Fitting a minibinder to a mixed apolar and acidic surface on a TlpA family reductase

The site on this target, a TlpA family protein disulfide reductase from a Deltaproteobacteria bacterium, poses a problem of mixed chemistry. Aromatic and aliphatic side chains lie among carboxylates and exposed loop backbone, so a binder must cover apolar surface without stranding the polar groups beside it. No experiment stands behind the structures or binding outcomes described here; all are predictions.

The target sequence is: MKSACKGRRRIGAIVLLWLGMTVSPGIPAKGAPSSPQVYRLDAAGLETLLRLHRRHGRPVLLNFWATWCEPCVQEFPALIEVRRTYPRETLGMILVSLDEPGEVEGAVLPFLRRFGIDFPIYLLDPRKVVETFALADPTWDGSIPATVLYDRKGKRVVRLVGAQKVETLKAHIDLLLNVGGKE

The starting binder, of 73 residues, is: DRDEIEYRKSIMKAVFLRLLESGLINNKEELKKFFENFYENWFGRGPPLSDEERKELYKELLKEFEEFKKKKK

The predicted pose of the binder on its target:
Amino acid sequence: MKSACKGRRRIGAIVLLWLGMTVSPGIPAKGAPSSPQVYRLDAAGLETLLRLHRRHGRPVLLNFWATWCEPCVQEFPALIEVRRTYPRETLGMILVSLDEPGEVEGAVLPFLRRFGIDFPIYLLDPRKVVETFALADPTWDGSIPATVLYDRKGKRVVRLVGAQKVETLKAHIDLLLNVGGKE
Amino acid sequence: DRDEIEYRKSIMKAVFLRLLESGLINNKEELKKFFENFYENWFGRGPPLSDEERKELYKELLKEFEEFKKKKK
Repeated sequence: MKSACKGRRRIGAIVLLWLGMTVSPGIPAKGAPSSPQVYRLDAAGLETLLRLHRRHGRPVLLNFWATWCEPCVQEFPALIEVRRTYPRETLGMILVSLDEPGEVEGAVLPFLRRFGIDFPIYLLDPRKVVETFALADPTWDGSIPATVLYDRKGKRVVRLVGAQKVETLKAHIDLLLNVGGKE
Repeated sequence: DRDEIEYRKSIMKAVFLRLLESGLINNKEELKKFFENFYENWFGRGPPLSDEERKELYKELLKEFEEFKKKKK
């Protein structure tokens, strides 16, 4: 039962066991995105995204921004923190750039790379601006940044005007997540 | 860039017409307030329009407003 090997290097077999235990499938694929993805969005596309989240019982944060909008740029770290805080299956996030489409390569993509964005970003289709804005909030005067929140049932709850602190965004999101939490 | 400026003008005009047709802009005071707020938000940080260009843009909205009110009555 008892073996007193003092000072000996019997660790070799234990080291091999440690190495064998690390062969698990938990090795993550390293994925810095090779490039940000920007998708054109019109009113039909926005409606489709909202319906998708509604079917899955997810509240939605819809945000309108532009690279030339300094308060929008200052708010972007808060939006990134929200993305990191709430799982994608829990919160829909739809970020829509209002930059002129010809500025995607020269302004939008460089901005997204600088912030390390690895989730989809949308670009407003300028031929459909009226319909898209009306779908988000028919009373909106187009002032940005603007954040529109939808509950789990797809109902618009509020439009937040101006840059928001992350604490404010999280407080709204937590409320939306708890409204249906009784179920 | 001039393409960016014309793009922003097109957005302003589209939003303006939507609000006008929806009864959310009903008089010249509300038109002026809309114009000043939108202009500050969308043009106030970029290369500014000249004073002449700003005045002309406002005149375009005023013309649309007056034509809408005339057609309405």

The binder's first helix runs across target W68, the stretch from L98 to E103, and the helix bearing V129, V130 and F133. Its second helix meets W68 and the target loop from D141 to I144. Every substitution is in the binder, and each variant is compared with the parent sequence, the best design up to that point.

I'd call N41→F with W42→S, both in the second helix, a heavy loser for predicted binding. In the parent, N41 hydrogen-bonds to the backbone of target I144, while W42 lies against target W68 and L98 and bonds to the backbone of G142. Phenylalanine cannot donate a side-chain hydrogen bond and serine offers little apolar surface. Either could explain why the variant has no reliable pose.

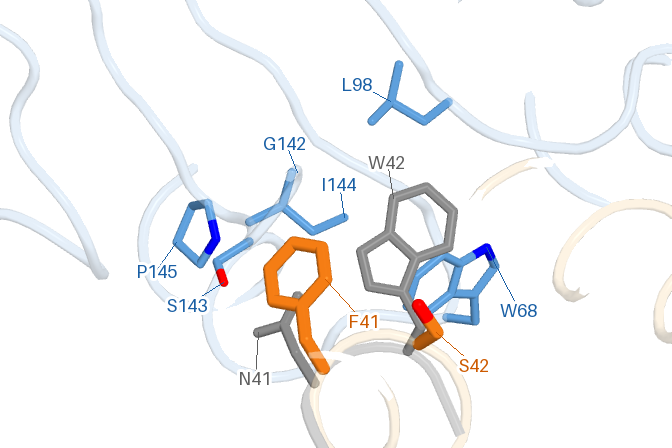
N41→F and W42→S overlaid on the parent's pose near target W68, L98 and G142 to P145, with old side chains gray, new ones orange and target residues blue. In every panel, a dashed line is a polar contact in that particular model; some don't hold up in repeat predictions, and the text doesn't count them.

W42→Y alone is predicted to reduce affinity. Tyrosine keeps the contacts with target W68, L98 and G142 and adds I144, so the local packing does not explain the loss. Farther away, binder Y7 loses its bond to the L98 backbone and its contact with P101, suggesting that the smaller ring seats the binder differently.

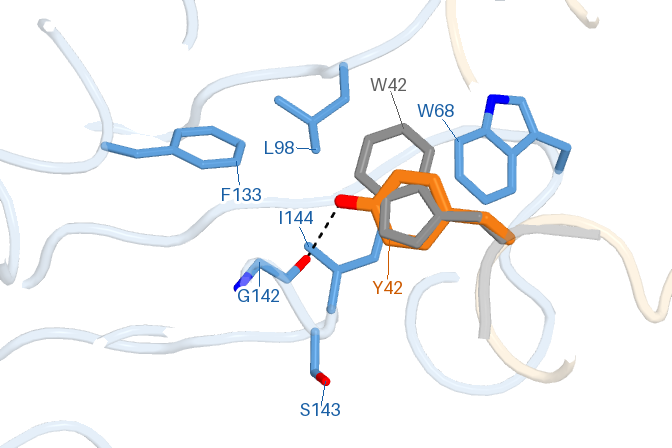
W42→Y among target W68, L98, F133 and G142 to I144.

With S10→L and R18→N in the first helix, affinity probably rises above the parent's. Serine has no stable contact, whereas leucine reaches target V129. Asparagine trades arginine's packing against V130 for a hydrogen bond to that residue's backbone and contact with A134. Added apolar burial and a well-placed amide could both help, though their shares cannot be separated. This variant becomes the parent sequence.

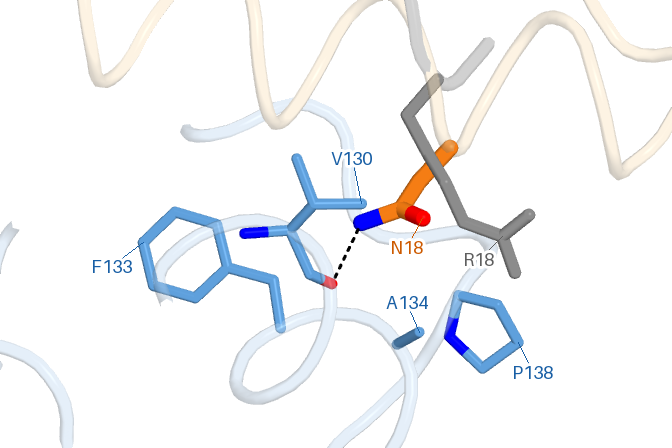
R18→N beside target V130, F133, A134 and P138.

R8→L, in the first helix, counts as a severe loser for modelled binding. Arginine rests against target W68, and with leucine no dependable complex emerges. A long cationic side chain can lie favorably along an indole ring, an interaction that hydrophobicity alone may not replace.

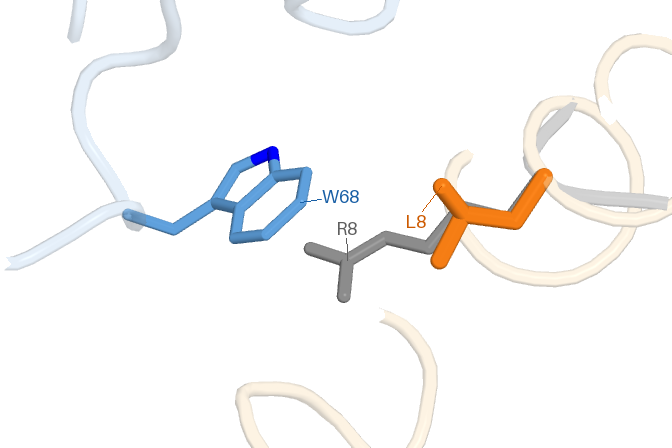
R8→L overlaid on the parent's pose at target W68.

D3→E with I11→V, both in the first helix, is predicted to reduce affinity sharply. No trustworthy pose remains. Glutamate retains the negative charge that D3 holds near target E100, while valine removes a carbon from a side chain touching target V129 and F133. Looser packing is plausible, but the glutamate may also be responsible.

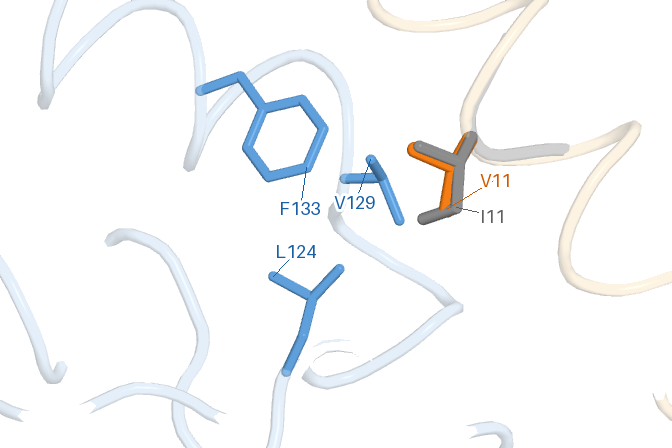
I11→V overlaid on the parent's pose near target L124, V129 and F133.

The R8→F variant's affinity probably sinks far below the parent's. Although phenylalanine could in principle stack on target W68, the binder finds no convincing placement. A rigid, neutral ring seems a poor substitute for arginine's flexible reach and charge.

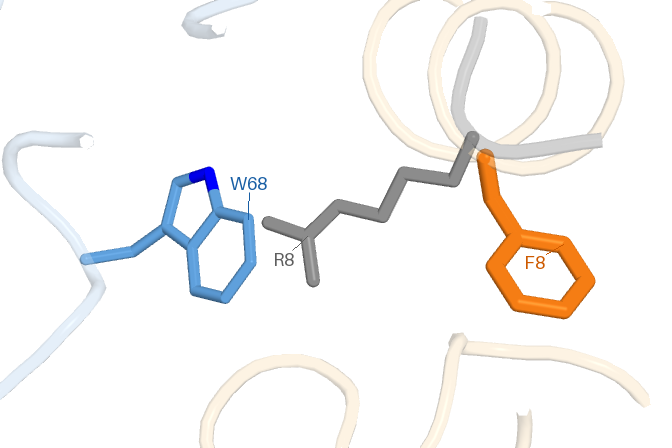
R8→F overlaid on the parent's pose beside target W68.

I'd rate L10→E a major loser for predicted binding. The leucine covers target V129, and its replacement leaves the pose unresolved. A carboxylate would be costly to strip of water against a valine, and it adds negative charge near an already acidic site.

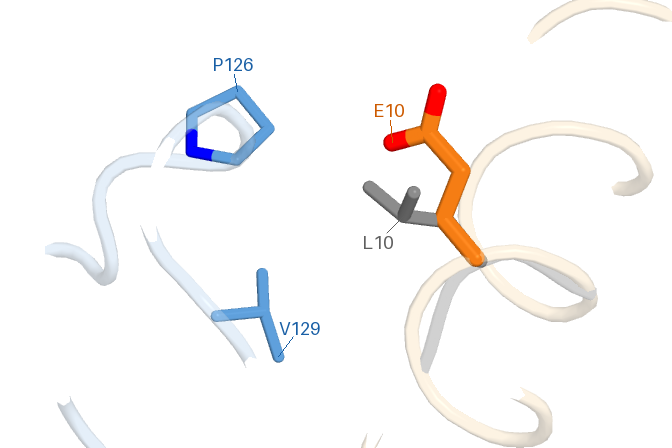
L10→E overlaid on the parent's pose near target P126 and V129.

E4→D in the first helix with F34→L in the second is expected to weaken binding greatly. E4 sits near the like charges of target E100 and E103, and F34 only grazes D141. Neither contact explains why the variant lacks a credible pose. Aspartate's poorer helix propensity or altered packing within the binder might contribute.

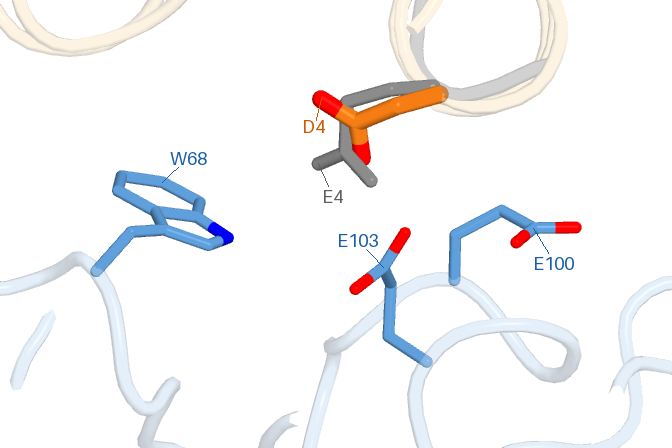
E4→D overlaid on the parent's pose near target W68, E100 and E103.

With I11→Q, affinity probably falls well beneath the parent's. Isoleucine fits against target V129 and F133, whereas glutamine yields no reliable arrangement. These apolar side chains offer an amide no conventional hydrogen-bond partner, which likely makes its burial unfavorable.

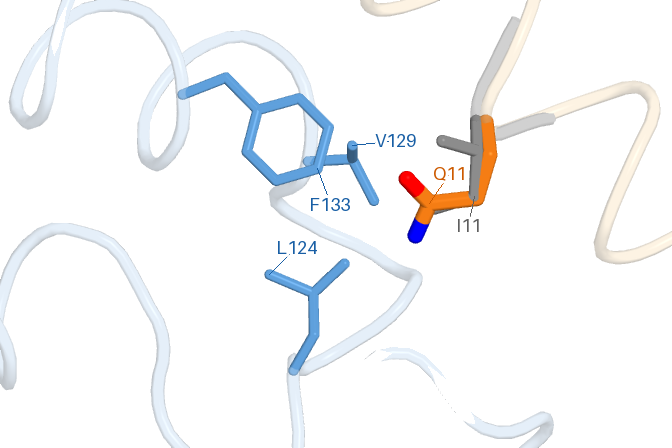
I11→Q overlaid on the parent's pose at target L124, V129 and F133.

R8→S with L24→A is, by prediction, a heavy loser for binding. Both shorten a contacting side chain: R8 lies on target W68, and L24, in the loop after the first helix, touches T139. The complex cannot be placed with confidence. This agrees with the other substitutions of R8, although the alanine's share is unknown.

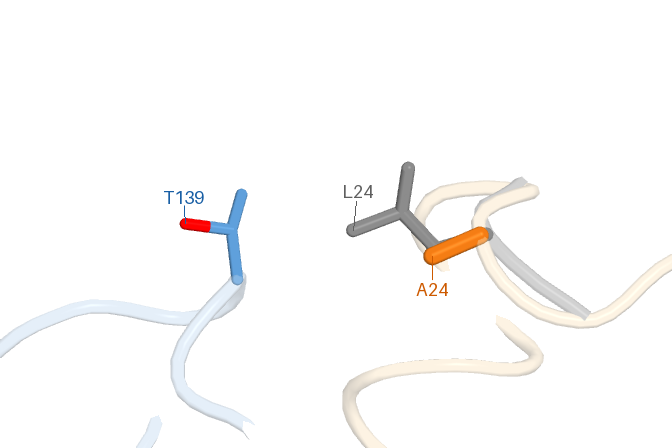
L24→A overlaid on the parent's pose beside target T139.

N41→Q is predicted to enhance affinity. In the current parent, N41 only brushes target W68 and the G142 to I144 segment. Glutamine hydrogen-bonds to the I144 backbone and nestles against that residue, presumably because the extra methylene brings the amide within comfortable reach. The substitution is carried forward into the new parent sequence.

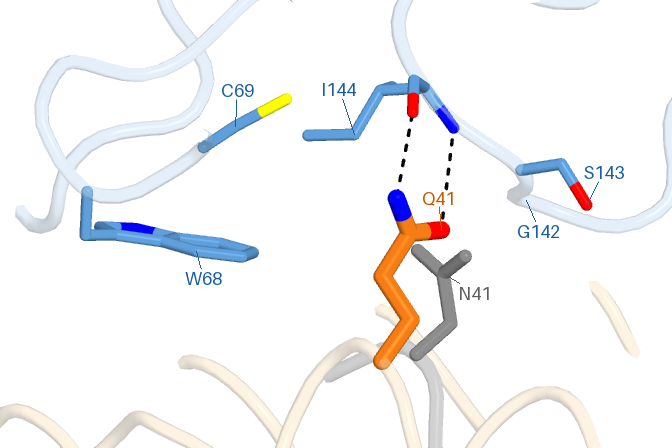
N41→Q near target W68, C69 and G142 to I144.

The E4→Q variant's affinity probably stays level with the parent's. Glutamine replaces the like-charge pairing with target E103 by a hydrogen bond and close contact. The improved local chemistry brings no evident gain, perhaps because water already screens charges near the end of the helix. The parent is retained.

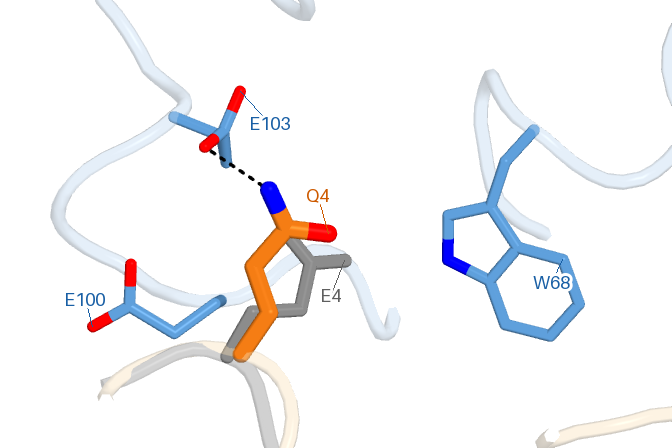
E4→Q near target W68, E100 and E103.

I'd call R8→V a loser for modelled binding. Valine makes no lasting contact with target W68. Binder R45 now touches that tryptophan, but A14, V15 and F38 lose their respective contacts with target F133, W140 and G142. The drop is milder than for earlier substitutions of R8, which had a different parent, yet it again suggests that arginine helps seat the binder.

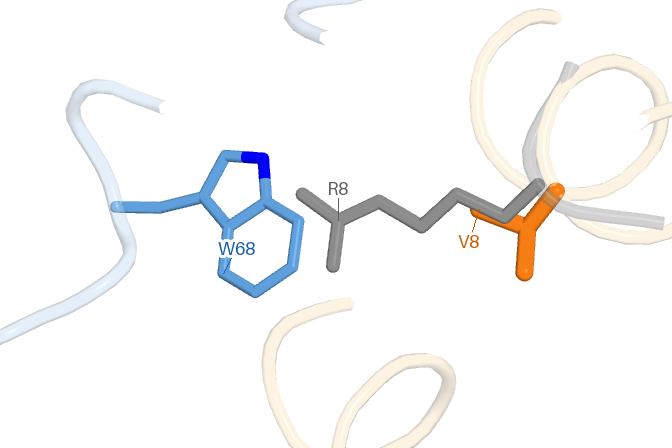
R8→V beside target W68.

E4→A with E56→R is predicted to preserve affinity. Alanine removes the charge near target E103 and scarcely reaches it or E100. Position 56, in the third helix, has no consistent target contact with either side chain. Both changes appear peripheral, and neither is kept.

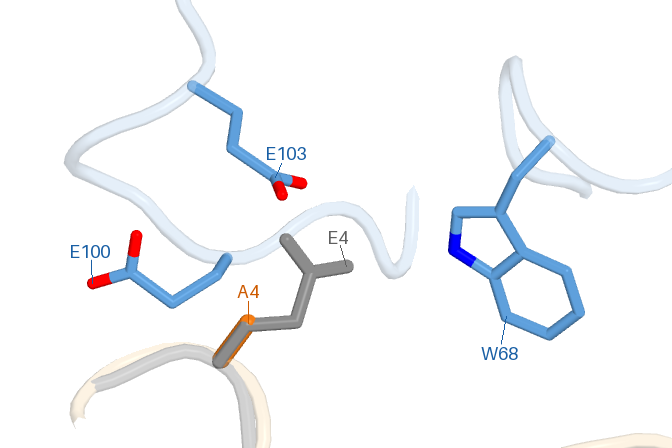
E4→A near target W68, E100 and E103.

With E4→M, affinity probably remains about that of the parent. Methionine lies against target E103 without charge repulsion, and binder Y7 gains hydrogen bonds to the backbone of target L98 and D99. Even these additions bring no clear advantage, so E4 stays.

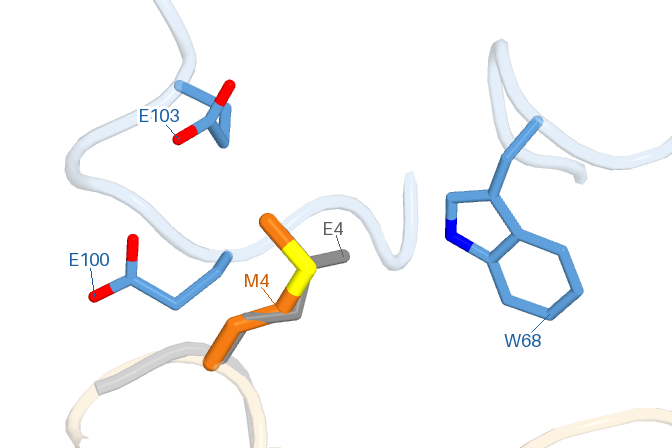
E4→M near target W68, E100 and E103.

Y7→F in the first helix with F35→H in the second looks neutral for predicted binding. Phenylalanine touches the same target residues as tyrosine, L98 to P101 and P126, which suggests that the ring matters more than the hydroxyl. Position 35 stays clear of the target before and after. The parent is unchanged.

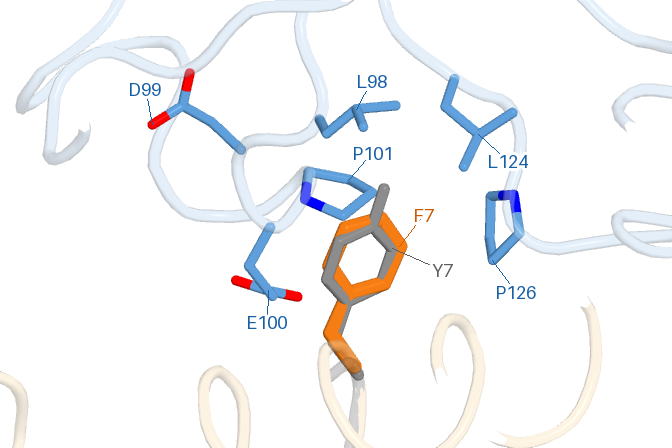
Y7→F against target L98 to P101, L124 and P126.

F34→W is expected to leave affinity about the same. Where phenylalanine hardly meets target D141, tryptophan forms a hydrogen bond to its backbone. That bond may merely replace one to water, and the substitution is not adopted.

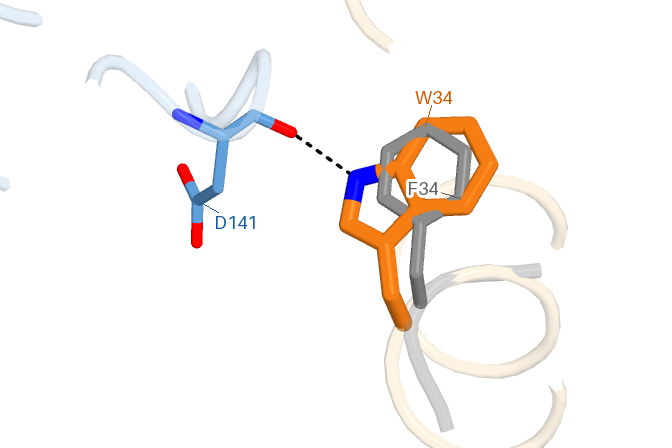
F34→W beside target D141.

The affinity of A14→R, a first-helix variant, probably sinks far below the parent's. Alanine fits closely against target V129, V130 and F133. Arginine keeps only V129 of these and reaches R127, a residue of like charge. Binder I11 and V15 also lose F133, and L10 loses V129, as though the bulky side chain levers the helix off its seat.

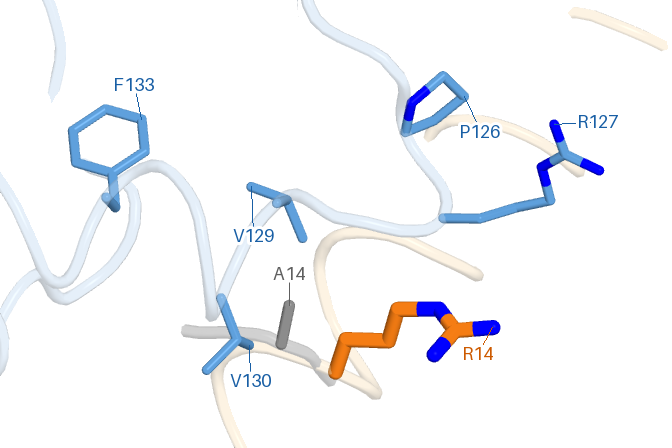
A14→R near target P126, R127, V129, V130 and F133.

The best design overall carries S10→L, R18→N and N41→Q. It has a confidently modelled interface and is predicted to bind far better than the starting binder.

Its sequence is: DRDEIEYRKLIMKAVFLNLLESGLINNKEELKKFFENFYEQWFGRGPPLSDEERKELYKELLKEFEEFKKKKK

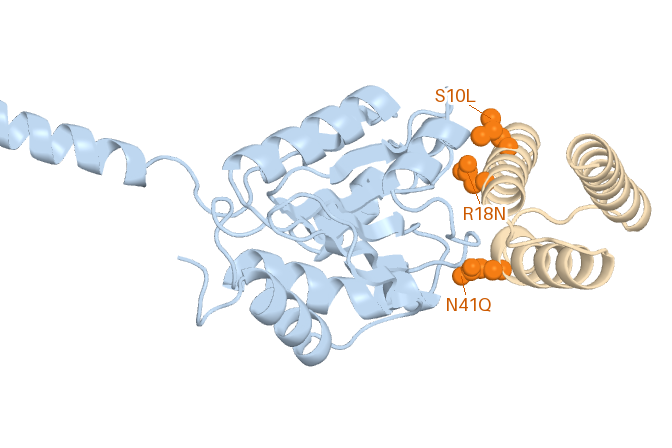
The final complex, with the target pale blue, the binder pale orange and side chains that differ from the start as orange spheres.

For this target, the predictions favor a close apolar fit around V129 and F133, supplied by binder L10, I11 and V15, with a small alanine at position 14. Target W68 is best served by arginine at binder position 8 and tryptophan at 42, while an aromatic ring at 7 covers target L98 to P101. Amides at binder positions 18 and 41 reach the backbone of target V130 and I144, with the evidence clearest for glutamine at 41.

The predictions disfavor a carboxylate at binder position 10, a polar amide at 11, a bulky cation at 14, a smaller side chain at 42, and every tested replacement of R8. Neutralizing position 4 or adding a hydrogen bond from position 34 offers no clear computed gain, so a new contact is not in itself evidence of a better design.